The binder in this series covered a patch of helix and strand on a bacterial polymerase nucleotidyl transferase domain-containing protein. Aromatic and aliphatic side chains made up much of that surface, with charged residues among them.

The target sequence was: MNKVYILKFLKDHKKELKENFGLVRIGLFGSYAKDMANDESDIDIYVEFKDKNFKNIAGLWNYLEEQFSKKVDLFYIHKNMRKSLKNNIEKEVIYG

The starting binder, a nanobody, was: QVQLQESGGGLVQPGGSLRLSCAASGFIFSDEEMSWVRQAPGEGREWVSSISGDGRFKYYADSVKGRFTIARDNVKNTLYLLMDSLKSDDTAVYYCAKLSIDELGLKPEKYWGQGTQVTVSS

Here is the predicted structure of the unmutated complex.
Amino acid sequence: MNKVYILKFLKDHKKELKENFGLVRIGLFGSYAKDMANDESDIDIYVEFKDKNFKNIAGLWNYLEEQFSKKVDLFYIHKNMRKSLKNNIEKEVIYG
Amino acid sequence: QVQLQESGGGLVQPGGSLRLSCAASGFIFSDEEMSWVRQAPGEGREWVSSISGDGRFKYYADSVKGRFTIARDNVKNTLYLLMDSLKSDDTAVYYCAKLSIDELGLKPEKYWGQGTQVTVSS
């Protein structure tokens, strides 16, 4: 599991992900995006949803964990999210 | 801390009805979308229904549309699932669920309770 594989998956499945989960765009950040991941690293995914609801968020989250066979931390805009976290994601994210 | 406790499950015959409840605490209930998910033996968790914080928007999986009704009481901090016309395929553990960010504002989390068993058998 590496940066190239994850980004290719997001790009190759972009239309299906948009249609099935109502997302606008999806990207990779964190240790995998920086090529610093190890076997214990979680995959950090940032997503913007057109329709932000439990079905779409939890559905996408479960789907990605199944496809990657690794823990995924799925990040999306949340009212209680720290500004610093949002800013760091915006600087690091690589969209598929 | 977020606590979700489901109740109201049981054994019913096909065509029967049940009302599930979920008592919620540790967060501002009226601010949060709430959901029901279920897990049949040997299967993954399946989304069933969601309701907006103010209760105005309700959503259902195709498999339960017209048979299940989600509701909430924001005075009692309680989520409900009214299940009618139950079928054997509805047999599962039912969980009350929500999404949130952790207490530090750094990491999104999935929350659910311990579940309540619903068994539909003839």
């Amino acid at each position: 599991m590496n940066k190239v594989y994850i980004l290719k998956f997001l790009k190759d499945h972009k239309k299906e992900l948009k249609e099935n989960f109502g997302l606008v765009r999806i990207g990779l950040f964190g240790s995998y995006a920086k090529d610093m991941a190890n076997d214990e690293s979680d995959i950090d995914i940032y997503v913007e949803f057109k329709d932000k609801n439990f079905k779409n968020i939890a559905g996408l989250w479960n789907y990605l964990e199944e496809q990657f066979s690794k823990k995924v931390d799925l990040f999306y805009i949340h009212k209680n999210m720290r500004k610093s976290l949002k800013n760091n994601i915006e600087k690091e994210v690589i969209y598929g | 801390q977020v606590q979700l406790q489901e109740s109201g499950g049981g054994l019913v015959q096909p065509g029967g009805s049940l009302r599930l409840s979920c008592a919620a605490s540790g967060f501002i209930f009226s601010d949060e979308e709430m959901s029901w998910v279920r897990q049949a033996p040997g299967e993954g968790r399946e989304w069933v229904s969601s309701i907006s914080g103010d209760g105005r928007f309700k959503y259902y999986a195709d498999s339960v549309k017209g048979r299940f009704t989600i509701a909430r009481d924001n005075v009692k901090n309680t989520l409900y699932l009214l299940m009618d016309s139950l079928k054997s395929d509805d047999t599962a553990v039912y969980y009350c669920a929500k999404l949130s960010i952790d207490e530090l504002g750094l990491k999104p989390e999935k929350y659910w309770g311990q579940g309540t068993q619903v068994t539909v058998s003839s």

All structures and binding outcomes here were predicted by a model, not measured. Numbering runs sequentially along each chain, without an antibody scheme.

At the start, binder residues Glu33, Ser35, Val37, Trp47, Ala97 and Leu99 surrounded the target's helical Phe54, while CDR3 reached toward target Trp61 and a neighbouring strand. Each variant was made from, and compared with, the parent sequence, meaning the best binder so far.

The first mutation, p.Ser35Phe, replaced a CDR1 serine that lay against target Phe54. The variant ranked far worse, and the model could not place it reliably. The added ring probably crowded the space that Phe54 occupied.

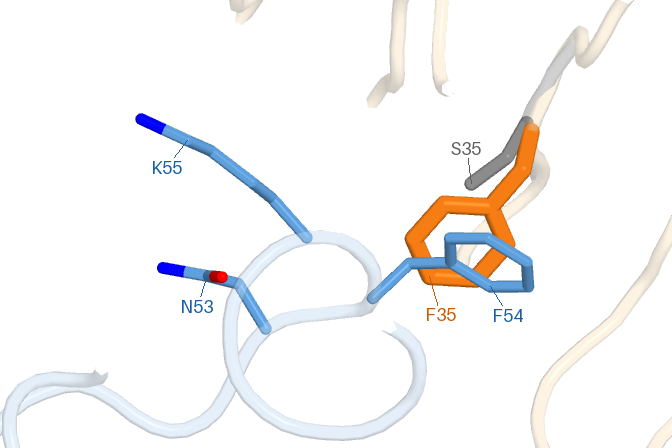
The p.Ser35Phe variant is overlaid on the parent pose, with the old side chain gray, the new one orange, and target Asn53, Phe54 and Lys55 blue. Dashes in these pictures mark polar contacts in a single prediction; the discussion ignores those that don't recur across predictions.

In CDR3, p.Pro108Tyr changed a proline that touched target Trp61 and Phe75. Computed binding went up, and this variant became the parent sequence. Tyr108 contacted target Ile57, Trp61, Leu74 and Tyr76, and backbone hydrogen bonds joined binder Tyr108 to target Leu74 and binder Leu106 to target Tyr76. Proline lacks an amide hydrogen, so replacing it plausibly let the loop pair with the target strand.

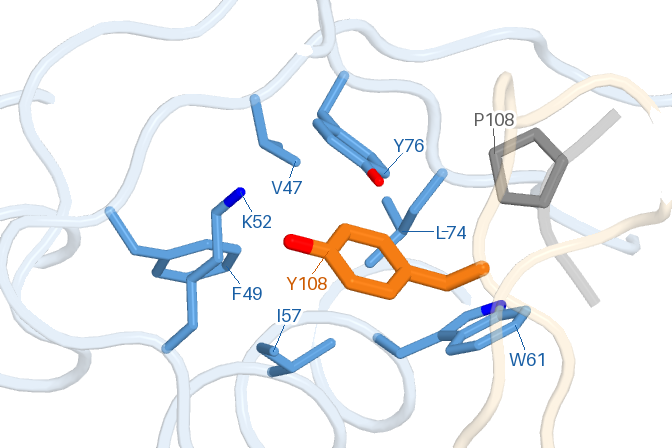
Mutation p.Pro108Tyr is shown with target Ile57, Trp61, Leu74 and Tyr76.

Mutations p.Ala97Gly and p.Leu99Ser came together in CDR3. Both original residues touched target Phe54, and the leucine also met Ile57 and Trp61. The result was a far poorer predicted binder, with no dependable pose. Loss of hydrophobic packing was the likely cause, though neither mutation was tested alone.

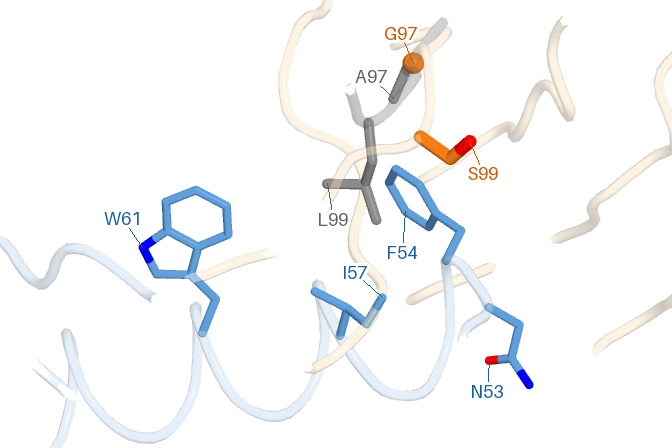
Mutations p.Ala97Gly and p.Leu99Ser are overlaid on the parent pose near target Phe54, Ile57 and Trp61.

In CDR2, p.Ser50Thr added a methyl group to a serine that only grazed target Phe54. The predicted effect was negative. Threonine made the same marginal contact, so the contacts did not explain the decline.

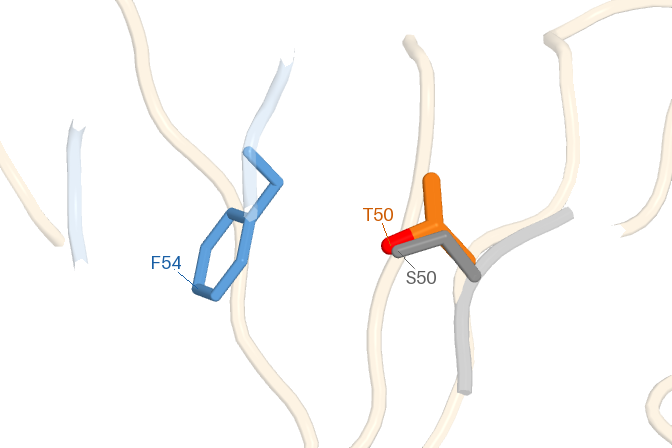
Mutation p.Ser50Thr appears beside target Phe54.

Another CDR3 variant combined p.Lys98Val with p.Leu99Tyr. The lysine scarcely reached target Phe54, whereas the leucine rested on Phe54, Ile57 and Trp61. The modelled interaction became much weaker, and the binder's placement was uncertain. Either mutation might have disturbed the pocket around Phe54.

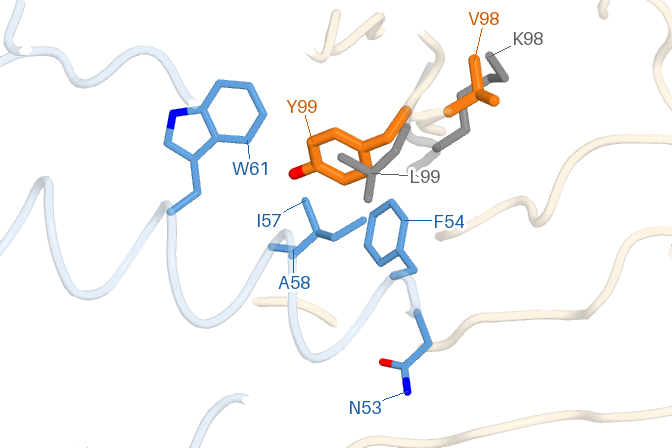
Mutations p.Lys98Val and p.Leu99Tyr are drawn with target Phe54, Ile57 and Trp61.

Made alone, p.Leu99Tyr altered that same hydrophobic contact. Computed binding fell sharply, so this mutation sufficed for a large loss. Tyr99 touched target Phe54, Ala58 and Trp61 but not Ile57. Binder Val37 and Ala97 lost contact with Phe54, and binder Glu33 lost its hydrogen bond to that residue's backbone, suggesting that the larger ring pushed Phe54 partly out of its pocket.

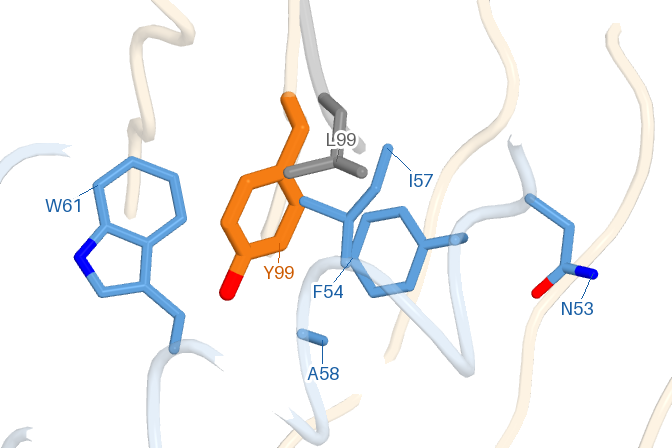
Mutation p.Leu99Tyr is shown near target Phe54, Ile57, Ala58 and Trp61.

Mutation p.Lys107Glu reversed the charge of a CDR3 lysine that formed a salt bridge with target Asp73 and leaned on Phe75. The variant ranked far worse. No reliable complex emerged, but repulsion between the new glutamate and Asp73 was a reasonable explanation.

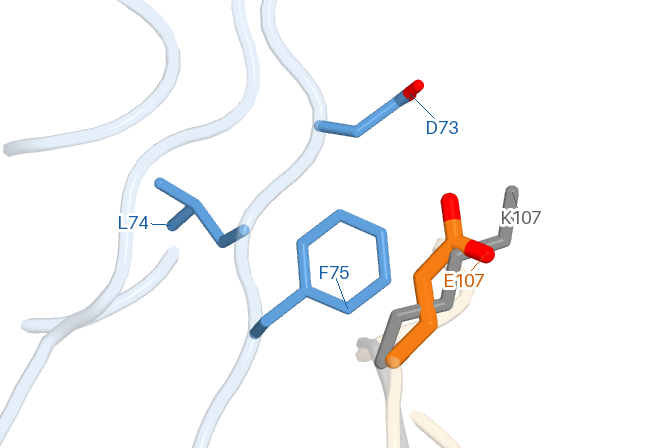
Mutation p.Lys107Glu appears with target Asp73, Leu74 and Phe75.

Mutation p.Ser35Phe then recurred on the parent sequence carrying Tyr108, where the serine still touched target Phe54. The predicted effect was again strongly negative, and the pose again doubtful. The added strand pairing apparently could not offset crowding in the pocket.

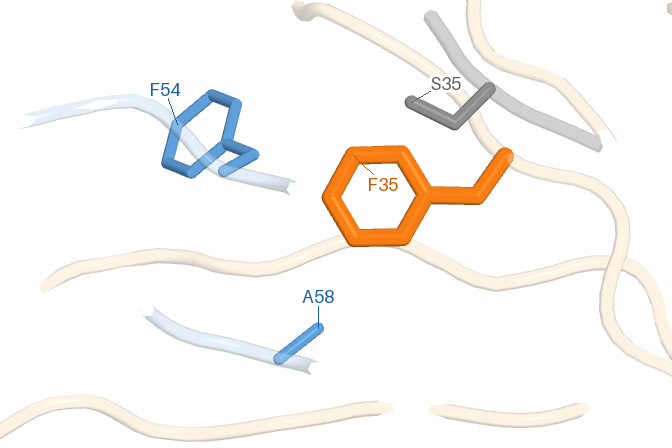
Mutation p.Ser35Phe is drawn beside target Phe54 and Ala58.

Near the end of CDR3, p.Lys110His replaced a lysine that lay on target Trp61 and formed a salt bridge with Glu65. The modelled interaction got weaker. Histidine kept the Trp61 contact but lost the bridge, probably because it is shorter and mostly uncharged at neutral pH.

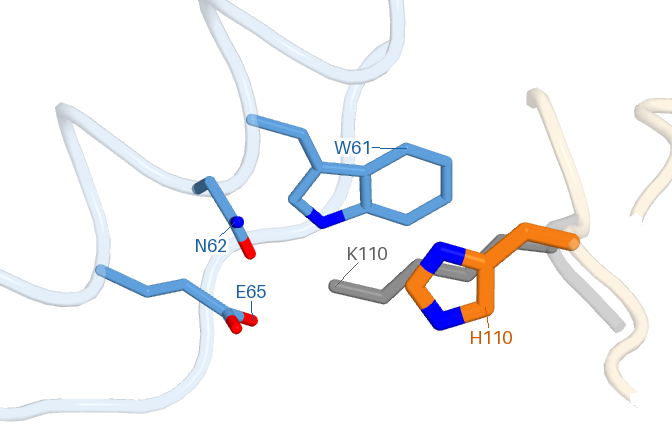
Mutation p.Lys110His is shown with target Trp61, Asn62 and Glu65.

Mutation p.Ser50Ile changed the CDR2 serine at the fringe of target Phe54. This was a much poorer predicted binder, which the model could not position with confidence. Taken with the threonine result, it suggested that this site tolerated beta-branched side chains badly, especially a larger, nonpolar one.

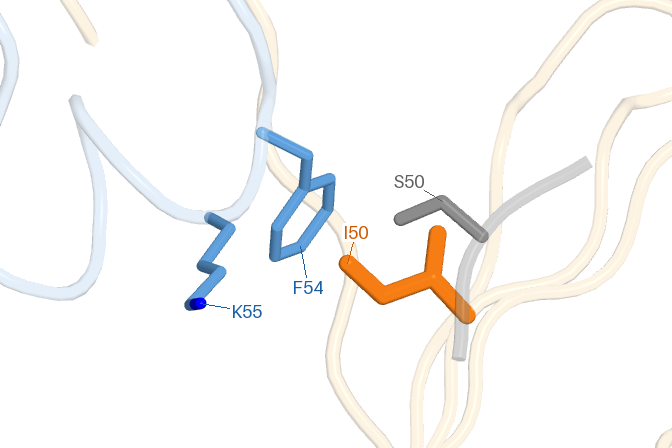
Mutation p.Ser50Ile appears near target Phe54 and Lys55.

With p.Lys110Arg, the lysine spanning target Trp61 and Glu65 became arginine. The variant ranked better and took over as the parent sequence. Arg110 kept both the packing and the salt bridge. The contacts were thus unchanged, although the broad, flat guanidinium group may have suited the ring and the carboxylate better.

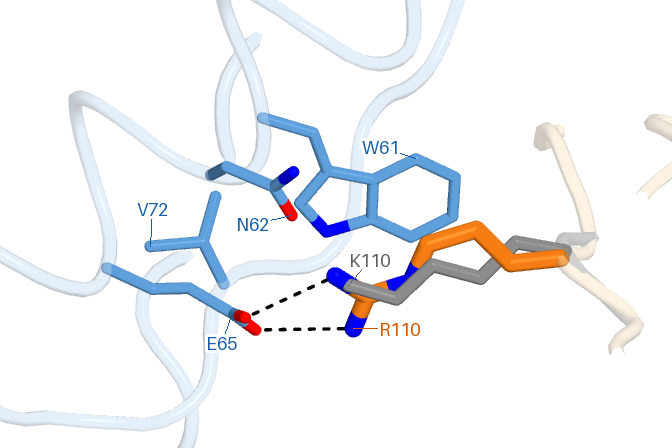
Mutation p.Lys110Arg is drawn with target Trp61, Asn62 and Glu65.

Mutations p.Glu103Pro and p.Gly105Thr altered the middle of CDR3. The glutamate had no steady target contact, and the glycine only brushed target Tyr76, His78 and Met81. Computed binding rose greatly, and both mutations were carried forward. Pro103 also lacked a steady contact, and Thr105 just reached target Phe75. Elsewhere, binder Ile101 gained target Lys52, binder Leu106 traded packing on target Met81 for Tyr76, and binder Tyr108 gained target Val47. Both new residues restrict backbone motion, so the pair may have held the loop in a favorable shape, but their separate contributions remained unknown.

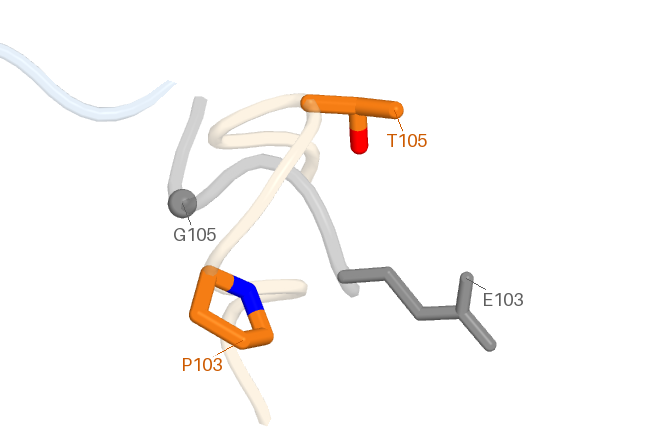
Mutations p.Glu103Pro and p.Gly105Thr are shown with the old binder overlaid on the new pose and no target residue close enough to draw.

The next variant paired p.Lys107Arg with p.Tyr108Leu. The lysine bridged to target Asp73 near the like-charged Lys71, and the tyrosine nestled among target Val47, Ile57, Trp61 and Leu74 through Tyr76. The ranking was about the same, so the parent sequence stayed. Arg107 preserved the salt bridge, and Leu108 kept the backbone bond to Leu74 while losing Val47 and Phe75. Binder Arg110 gained a hydrogen bond to target Asn62, and binder Leu99 lost target Trp61. Retaining charge and strand pairing may have been enough, or opposing effects may have cancelled.

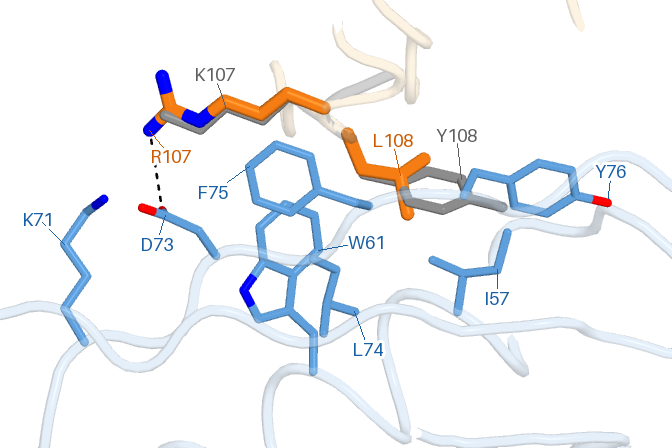
Mutations p.Lys107Arg and p.Tyr108Leu appear with target Trp61, Lys71, Asp73, Leu74 and Tyr76.

Mutation p.Leu106Tyr enlarged a CDR3 leucine that touched target Tyr76 and Leu85 and paired with the Tyr76 backbone. Computed binding went down. Tyrosine kept those contacts and added target His78 and Met81, while binder Ile101 lost target Lys52. Accommodating the ring may have shifted the loop at a cost that the extra contacts did not repay.

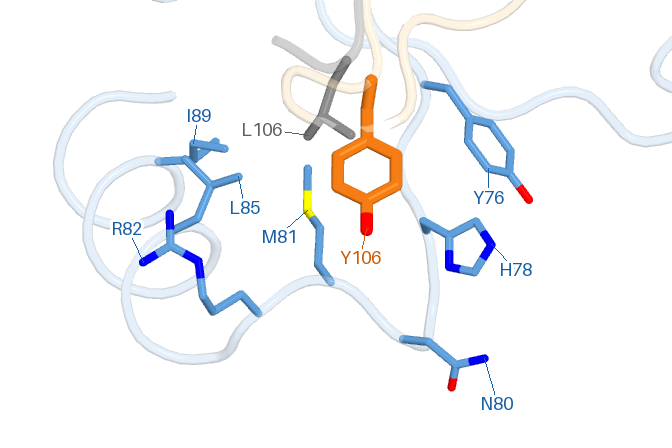
Mutation p.Leu106Tyr is shown among target Tyr76, His78, Met81 and Leu85.

Mutations p.Lys107Tyr and p.Glu109Ile replaced the lysine paired with target Asp73 and a glutamate that skimmed Trp61. The variant ranked much worse. Tyr107 contacted target Phe29, Asp73, Leu74 and Phe75 and hydrogen-bonded to Asp44, but the salt bridge was gone and packing shifted along CDR3. Ile109 remained peripheral. Loss of the positive charge would fit the earlier p.Lys107Glu result, although this variant did not isolate it.

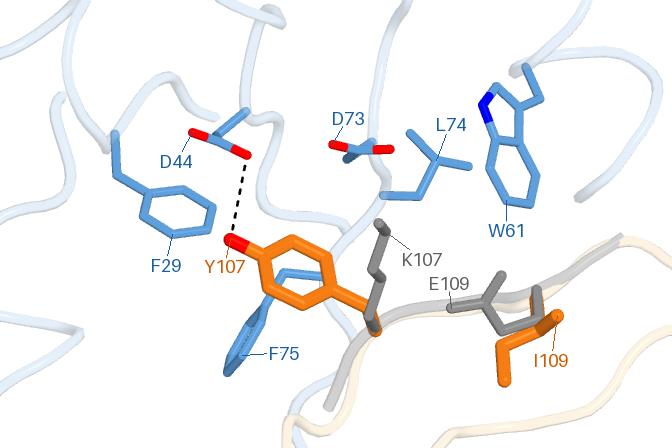
Mutations p.Lys107Tyr and p.Glu109Ile are drawn with target Phe29, Asp44, Trp61 and Asp73.

In CDR1, p.Ser35Tyr replaced the serine adjoining target Phe54. The modelled interaction weakened greatly. Tyr35 still touched Phe54, but binder Glu33 lost its contact with target Asn53 and its bond to the Phe54 backbone, and binder Leu99 lost target Trp61. As with phenylalanine, the ring seemed too large for the pocket.

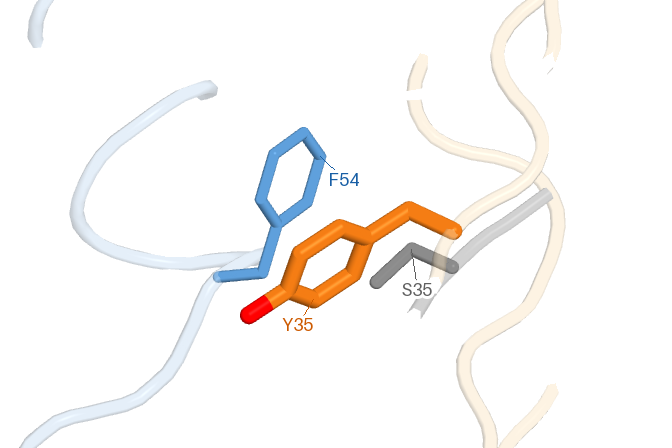
Mutation p.Ser35Tyr appears next to target Phe54.

The best design overall carried p.Glu103Pro, p.Gly105Thr, p.Pro108Tyr and p.Lys110Arg. It ranked far better than the start, and its interface was predicted with confidence.

Its sequence was: QVQLQESGGGLVQPGGSLRLSCAASGFIFSDEEMSWVRQAPGEGREWVSSISGDGRFKYYADSVKGRFTIARDNVKNTLYLLMDSLKSDDTAVYYCAKLSIDPLTLKYERYWGQGTQVTVSS

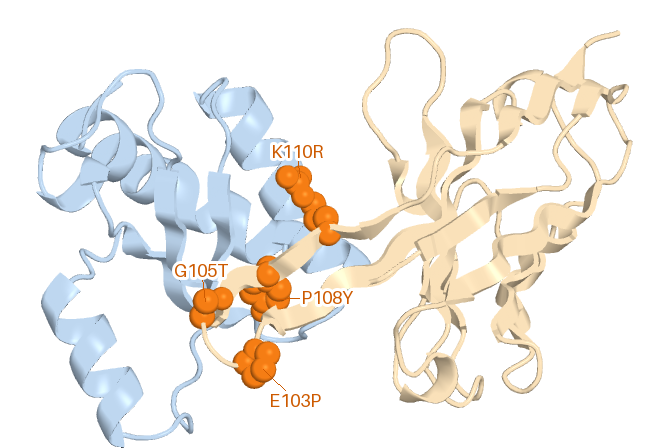
The whole final complex is shown with the target pale blue, the binder pale orange, and side chains that differ from the start as orange spheres.

Against this target, the predictions favored a snug pocket for Phe54, lined by binder Glu33, Ser35, Val37, Trp47, Ala97 and Leu99. Serine was preferred at binder positions 35 and 50. Aromatic rings at 35 or 99, beta-branching at 50, and trimming 97 and 99 together were all changes to avoid.

Along CDR3, the predictions favored backbone pairing with target Leu74 and Tyr76, with leucine over tyrosine at binder position 106 and, at 108, a sizeable hydrophobic residue able to donate a backbone hydrogen bond. They also favored Pro103 and Thr105 as a pair, perhaps for loop shape. Binder positions 107 and 110 did best with positive charges facing target Asp73 and Glu65, with arginine preferred at 110, and every variant that gave up either charge was a poorer predicted binder.